# Substitutions in a minibinder against a bacterial gamma-glutamylcyclotransferase

Target sequence: MPANPLTFFNFAYGSNMSSARLRERVPSARVIGRAVLTGHQLVWHKVSKDGSGKCDVVATDAPRAVVHGVVYAIDQCQKAALDRAEGLGNGYSERRVDLEVNGEPLVATLYYATRTDSTLKPYSWYKAHVLAGAREHDLPATYRAAIEAIEATQDPDASRHTAQMKLVPQT

Starting binder, 73 residues: MKKPNTRLSFGKKKEGGYDLLIKVQTSEGDFEAVQIDGLSEEKYNALFKKYKDDPNYGVTEFEYDEKDVQDDV

Backbone model:
């Protein structure tokens, strides 16, 4: 499924799986559907300016490793805004991946980490946003349980924690 | 017309401030990217004027809200 000339496909695997969160950054985002990035694992080791670990996808030869996520179509004119929001050139870069959504092949972009630290853990509010997106799109129950089991730490900035928790979609 | 390998994205922050994101395609489907923060208005305008009509570069300009920068895919 090719994007039309005015849009691009983005594979969201972290907090951008939440449509409310992604649309605050890029209002044109429209859900295409779920996808699976094979040969990769979700790792929470991207060095964030806030002192925590954020999501990344890491290639692995482990035999069943996949990252579940959501493909969005986004207006091309909003690509620069998304790049800035994600810190492209400041610890993330991007690449294109071949995916399948509802039996249709497409090419999406994703962000991958260029600065990592395996000792980092996500803040609990970030994990909450990731989990909210995983629930929103009905990702497999075993995958959601694995996200739930990831150890998270409390953000030492209490204002930021409170503000971010207010933004997590309620069930 | 697309510029072959280098794309320049000029950014204006609503709160004040200027930056430049340089993306260079290194192979099919892969990029290197560097963001240069903290440009003076004078330097930003000079760079934009220099490159906006250069056919060797893909140039865009946009305005954004710094509060939206969260680096947390």
């Amino acid at each position: 499924m090719p994007a039309n000339p005015l849009t691009f496909f983005n594979f969201a695997y972290g907090s951008n799986m939440s449509s409310a969160r992604l649309r605050e950054r890029v209002p044109s985002a429209r859900v295409i559907g779920r996808a699976v990035l094979t040969g990769h694992q979700l790792v929470w080791h991207k060095v964030s300016k806030d002192g925590s670990g954020k999501c990344d996808v890491v290639a692995t030869d482990a035999p069943r490793a996949v990252v579940h996520g959501v493909v969005y179509a986004i207006d091309q004119c909003q690509k620069a805004a998304l790049d800035r929001a994600e810190g492209l050139g400041n610890g993330y870069s991007e690449r294109r991946v071949d995916l399948e959504v509802n039996g249709e092949p497409l090419v999406a972009t994703l962000y991958y980490a260029t600065r990592t630290d395996s000792t980092l853990k996500p803040y609990s509010w970030y994990k909450a946003h990731v989990l909210a997106g995983a629930r929103e799109h009905d990702l497999p129950a075993t995958y959601r349980a694995a996200i739930e089991a990831i150890e998270a730490t409390q953000d030492p900035d209490a204002s930021r924690h409170t503000a971010q928790m207010k933004l997590v979609p309620q069930t | 017309m697309k510029k072959p390998n280098t794309r320049l994205s000029f950014g204006k922050k609503k709160e004040g401030g200027y930056d430049l994101l340089i993306k260079v395609q290194t192979s099919e489907g892969d990029f290197e990217a560097v963001q240069i923060d903290g440009l003076s208005e004078e330097k930003y305008n000079a760079l934009f004027k220099k490159y906006k009509d250069d056919p060797n570069y893909g140039v865009t300009e946009f305005e954004y809200d710094e509060k939206d920068v969260q680096d947390d895919v």

The site has two parts. The binder's strands lie against target A80 to R84, L88 and S93 to R96. Its tail, Q70 to V73, passes the basic target residues R21, R25 and K46 and ends in a pocket lined by target Y13, C55, E86, Y92 and Y111.

All structures and binding effects here are computed, not measured. Each mutant is built on and compared with the reference, the best design so far. Substituted positions always belong to the binder.

## 1. Positions 30, 31 and 73

Combining D to F at position 30, F to H at position 31 and V to F at position 73 weakens predicted binding. In the reference, D30 hydrogen-bonds to target Y112, F31 rests on target E94, and V73 occupies the pocket. The mutant cannot be placed reliably on the target. Phenylalanine may overfill the pocket, but no single substitution can be blamed.

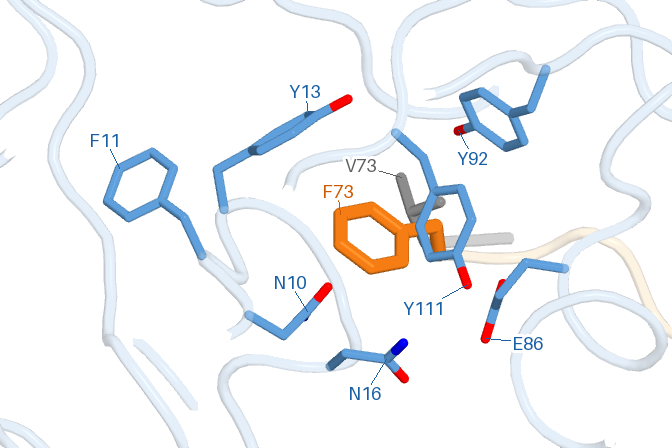
V to F at position 73, with the old side chain gray, the new one orange, and target residues including Y13, Y92 and Y111 blue. Each close-up shows one of several predicted models, with close polar atoms joined by dashes; the text goes by what most predictions agree on, which may be fewer bonds.

## 2. Position 29

With G to N at position 29, the mutant scores above the reference and replaces it. The loop keeps its backbone hydrogen bond to target R96, and asparagine adds packing that glycine lacks. This plausibly outweighs losses elsewhere, including the salt bridge from binder K23 to target D83.

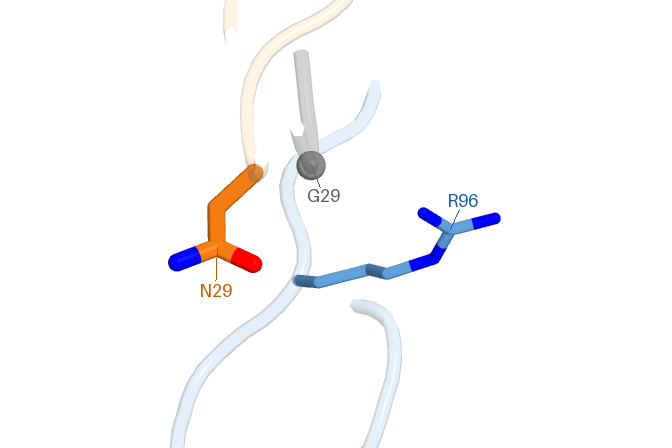
G to N at position 29, beside target R96.

## 3. Position 70

Q to R at position 70 leaves predicted binding about the same, so glutamine stays. Both residues lie against target R25 and bond to the target A85 backbone. Arginine adds a salt bridge to target E24, perhaps offset by repulsion from target R21 and R25.

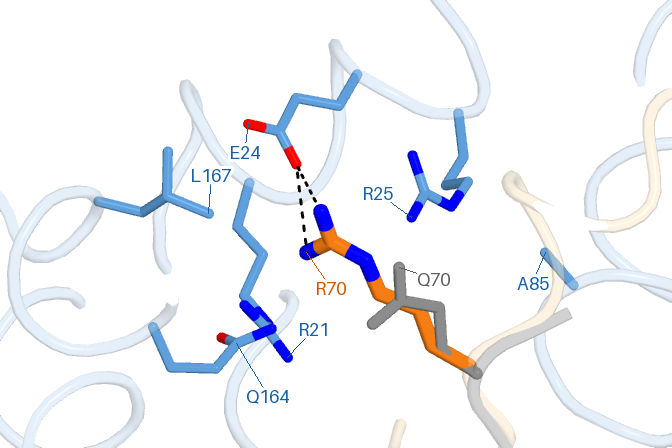
Q to R at position 70, near target R21, E24, R25 and A85.

## 4. Position 62

Predicted binding is stronger with F to L at position 62, which is carried forward. Either side chain, on the fourth strand, touches target A80, A81 and R84. The smaller leucine may fit this helix more comfortably, and new contacts between binder Q35 and target N90 could also contribute.

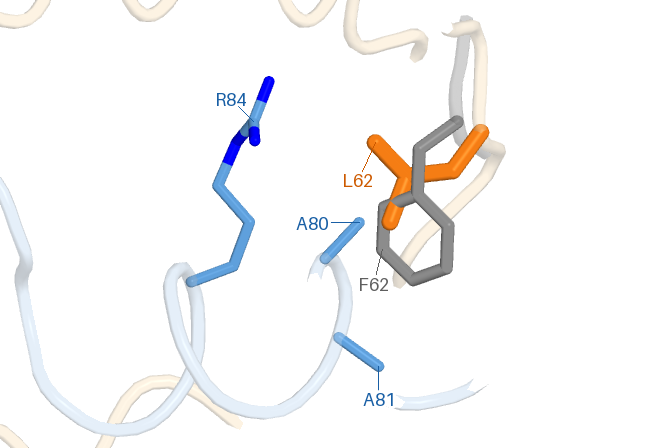
F to L at position 62, with target A80, A81 and R84.

## 5. Positions 9, 64 and 71

The mutant carrying S to W at position 9, Y to I at position 64 and D to W at position 71 scores far below the reference. W9 gives up serine's side-chain hydrogen bond to target R84 and leans on target A80 and D83, while I64 still touches R84. W71 trades a salt bridge with target K46 for packing against target K49, E86, G87 and N90. Bulk may be a poor replacement for these polar contacts, though the individual effects are unresolved.

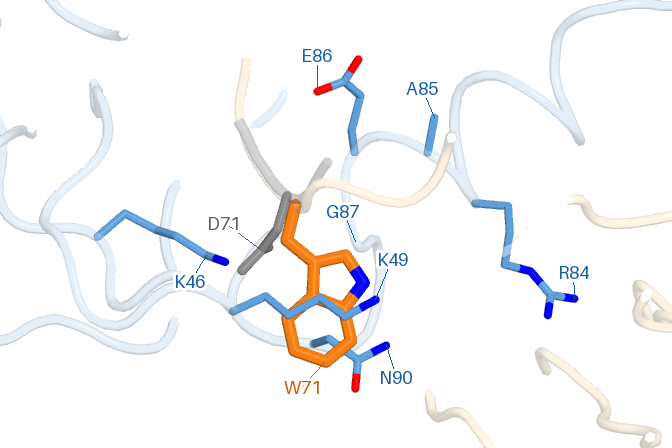
D to W at position 71, among target K46, K49, E86, G87 and N90.

## 6. Position 35

Q to L at position 35 gives stronger predicted binding and a new reference. Glutamine, on the third strand, touches and hydrogen-bonds to target N90. Leucine loses that bond but lies against both G89 and N90 of the target and forms a backbone hydrogen bond with G89. The strand may thus sit more snugly along this loop.

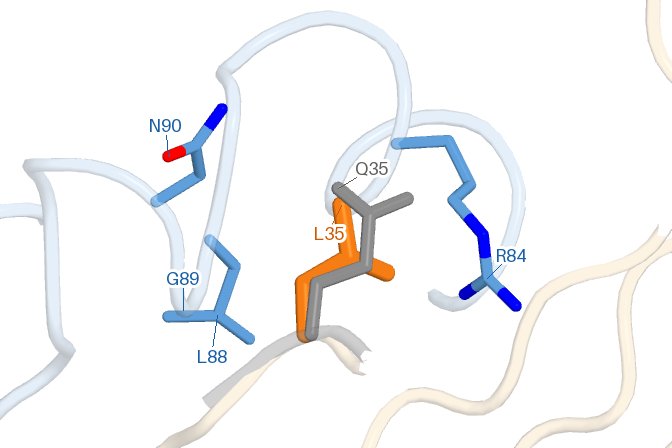
Q to L at position 35, alongside target L88, G89 and N90.

## 7. Positions 10, 28 and 64

Together, F to V at position 10, E to L at position 28 and Y to L at position 64 make predicted binding far weaker. Position 10 only grazes target R84 either way, position 28 loses a backbone hydrogen bond with target R96, and L64 keeps contact with target R84. Binder L62 also loses its hold on target A81 and R84, suggesting a disturbed sheet without identifying the cause.

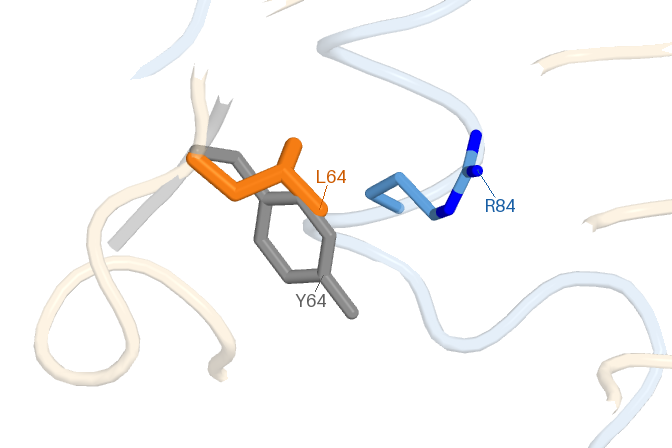
Y to L at position 64, next to target R84.

## 8. Positions 30, 62 and 73

A mutant with D to Q at position 30, L to V at position 62 and V to K at position 73 scores far below the reference. Q30 loses a salt bridge to target R95. The shorter V62 reaches target A80 but no longer A81 or R84. K73 loses contact with target C55 and backbone hydrogen bonds with target E86 and Y126. Thinner helix packing and a charge in a largely aromatic pocket are both plausible costs.

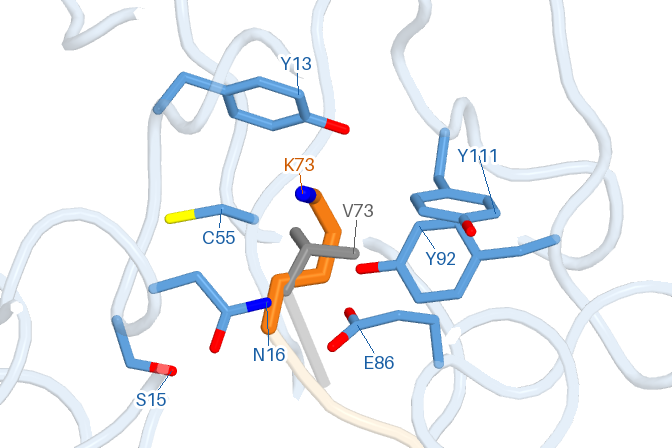
V to K at position 73, amid target Y13, C55, E86, Y92 and Y111.

## 9. Position 30

On its own, D to Q at position 30 scores level with the reference and is not kept. Packing against target R95 and Y112, with a hydrogen bond to Y112, appears to compensate for the lost R95 salt bridge. The previous mutant's drop therefore probably stems from position 62, position 73 or both.

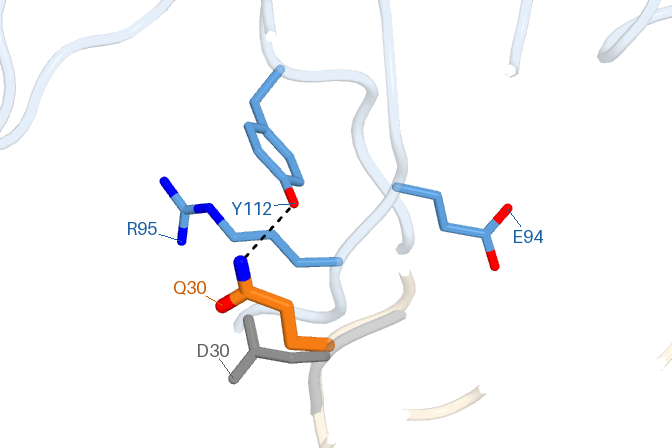
D to Q at position 30, with target E94, R95 and Y112.

## 10. Position 30

Predicted binding hardly changes with D to E at position 30, and aspartate remains. The longer glutamate touches target R95 without forming the salt bridge, again suggesting that this charge pair is dispensable.

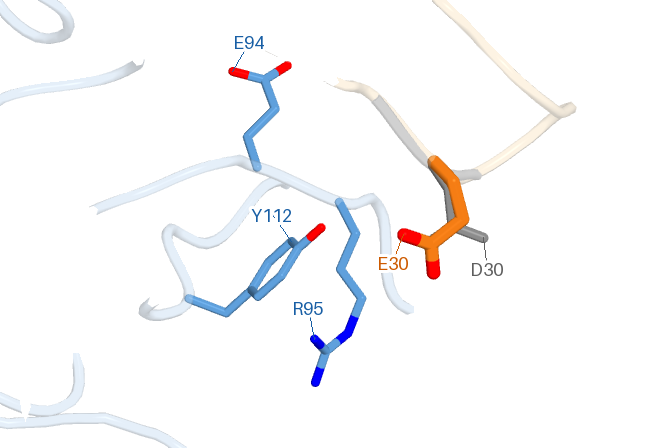
D to E at position 30, near target E94, R95 and Y112.

## 11. Position 71

D to Q at position 71 roughly ties with the reference, which stands. The salt bridge to target K46 becomes a hydrogen bond, and the backbone bond to target A85 persists. Glutamine loses the bond to target K49 but gains contact with target E86 and G87. A neutral polar residue seems sufficient here.

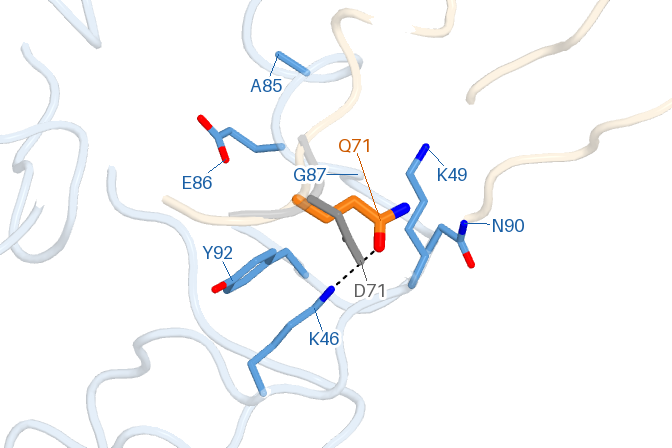
D to Q at position 71, beside target K46, K49, A85, E86 and G87.

## 12. Position 29

N to E at position 29 has little effect on predicted binding and is not adopted. The backbone bond to target R96 survives, but asparagine's packing disappears. New contacts between binder D30 and target Y112 may make up the difference.

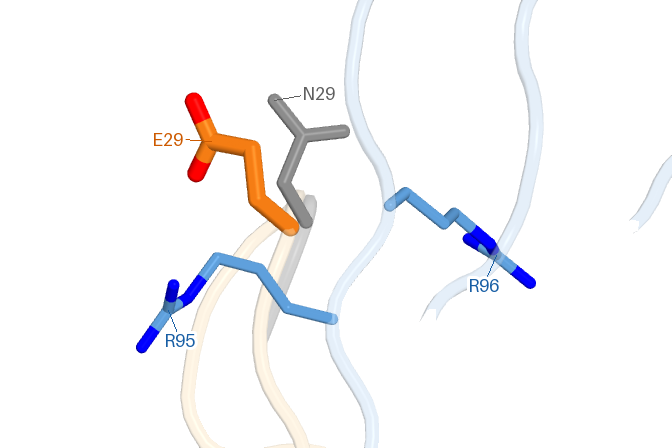
N to E at position 29, with target R95 and R96.

## 13. Position 10

With F to R at position 10, predicted binding is weaker. Neither side chain does more than brush target R84, so direct contacts explain little. Arginine may unsettle the binder's own fold. The tail's contacts also change, with binder D72 losing its salt bridge to target R25.

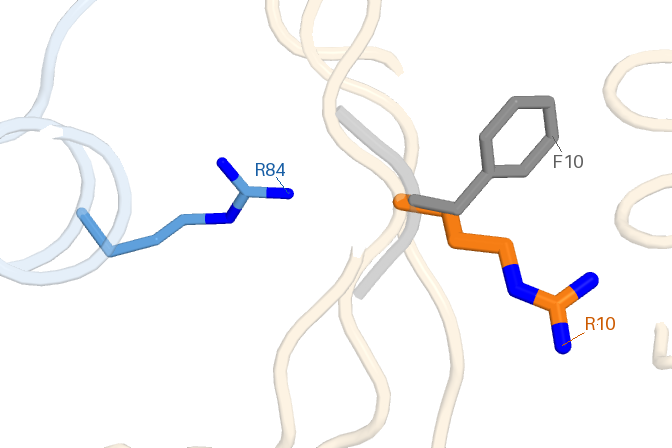
F to R at position 10, near target R84.

## 14. Positions 32, 43 and 60

The combination of E to Q at position 32, K to T at position 43 and T to V at position 60 scores above the reference, and all three are kept. Whereas E32 only skims target S93, Q32 hydrogen-bonds to target Y112, and binder D30 switches from target R95 to Y112. Position 43, in the helix, has no lasting target contact, and position 60 remains marginal to target A80. The Y112 bonds or valine's preference for strands may help, but none of the three is tested alone.

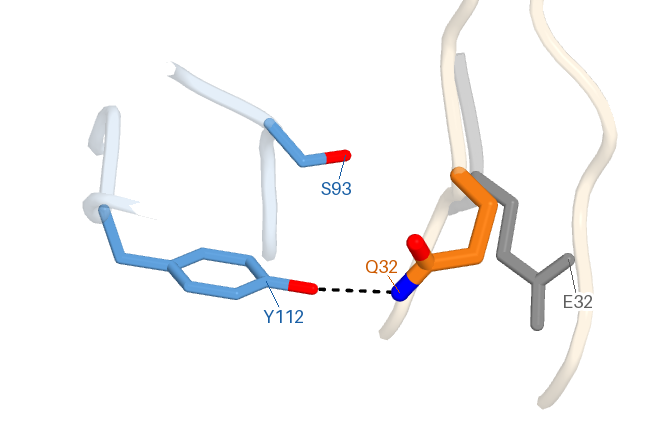
E to Q at position 32, with target S93 and Y112.

## 15. Position 19

D to T at position 19 scores on a par with the reference and is not retained. On the second strand, a salt bridge to target R84 becomes a hydrogen bond. Binder Y64 gains another to the same arginine, possibly compensating, while the tail both gains and loses contacts.

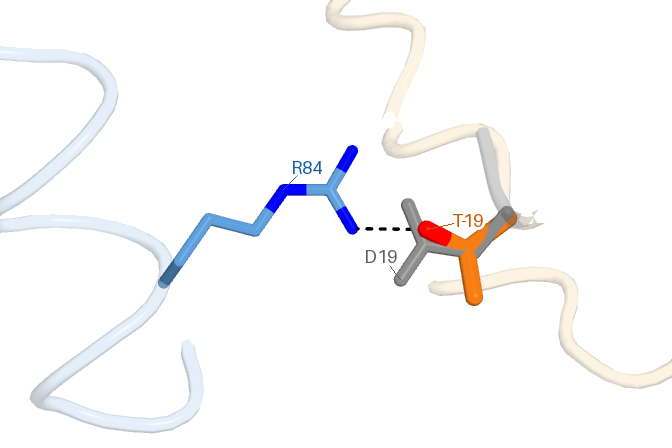
D to T at position 19, beside target R84.

## The best design and what the target favors

Mutant 14 is the best overall: MKKPNTRLSFGKKKEGGYDLLIKVQTSENDFQAVLIDGLSEETYNALFKKYKDDPNYGVVELEYDEKDVQDDV

It carries N29, Q32, L35, T43, V60 and L62, scores far above the start, and has a confidently predicted interface.

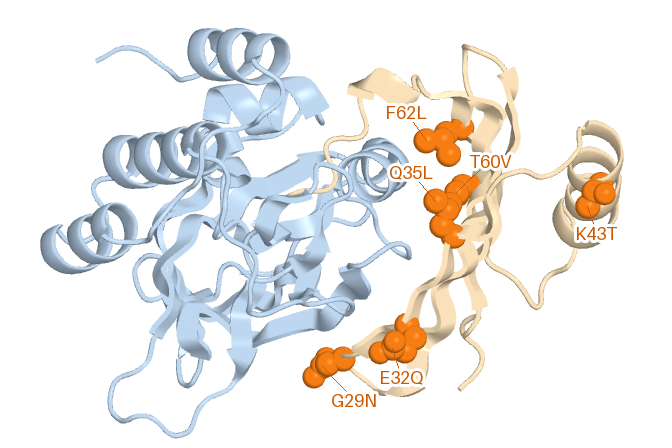
The final complex, with the target pale blue, the binder pale orange, and side chains that differ from the start as orange spheres.

In the binder's tail, the predictions favor a compact hydrophobic V73 in the pocket and a polar residue at position 71 facing target K46. Binder D72, never varied, pairs with target R21 and R25, while position 70 accepts glutamine or arginine.

Along the sheet, they favor leucine at position 62 against the target helix and at position 35 against target G89. Binder S9, D19, L21 and Y64 surround target R84, with threonine tolerated at position 19. Binder N29 and F31 make backbone bonds with target R96 and E94, and polar side chains at positions 30 and 32 reach target Y112. Hydrogen bonds appear able to replace the salt bridges at positions 19, 30 and 71.

The predictions disfavor arginine in place of binder F10, despite its slight target contact. Phenylalanine or lysine at position 73, tryptophan at 9 or 71, valine at 62 and aliphatic residues at 64 also look best avoided, although that evidence comes only from combined substitutions.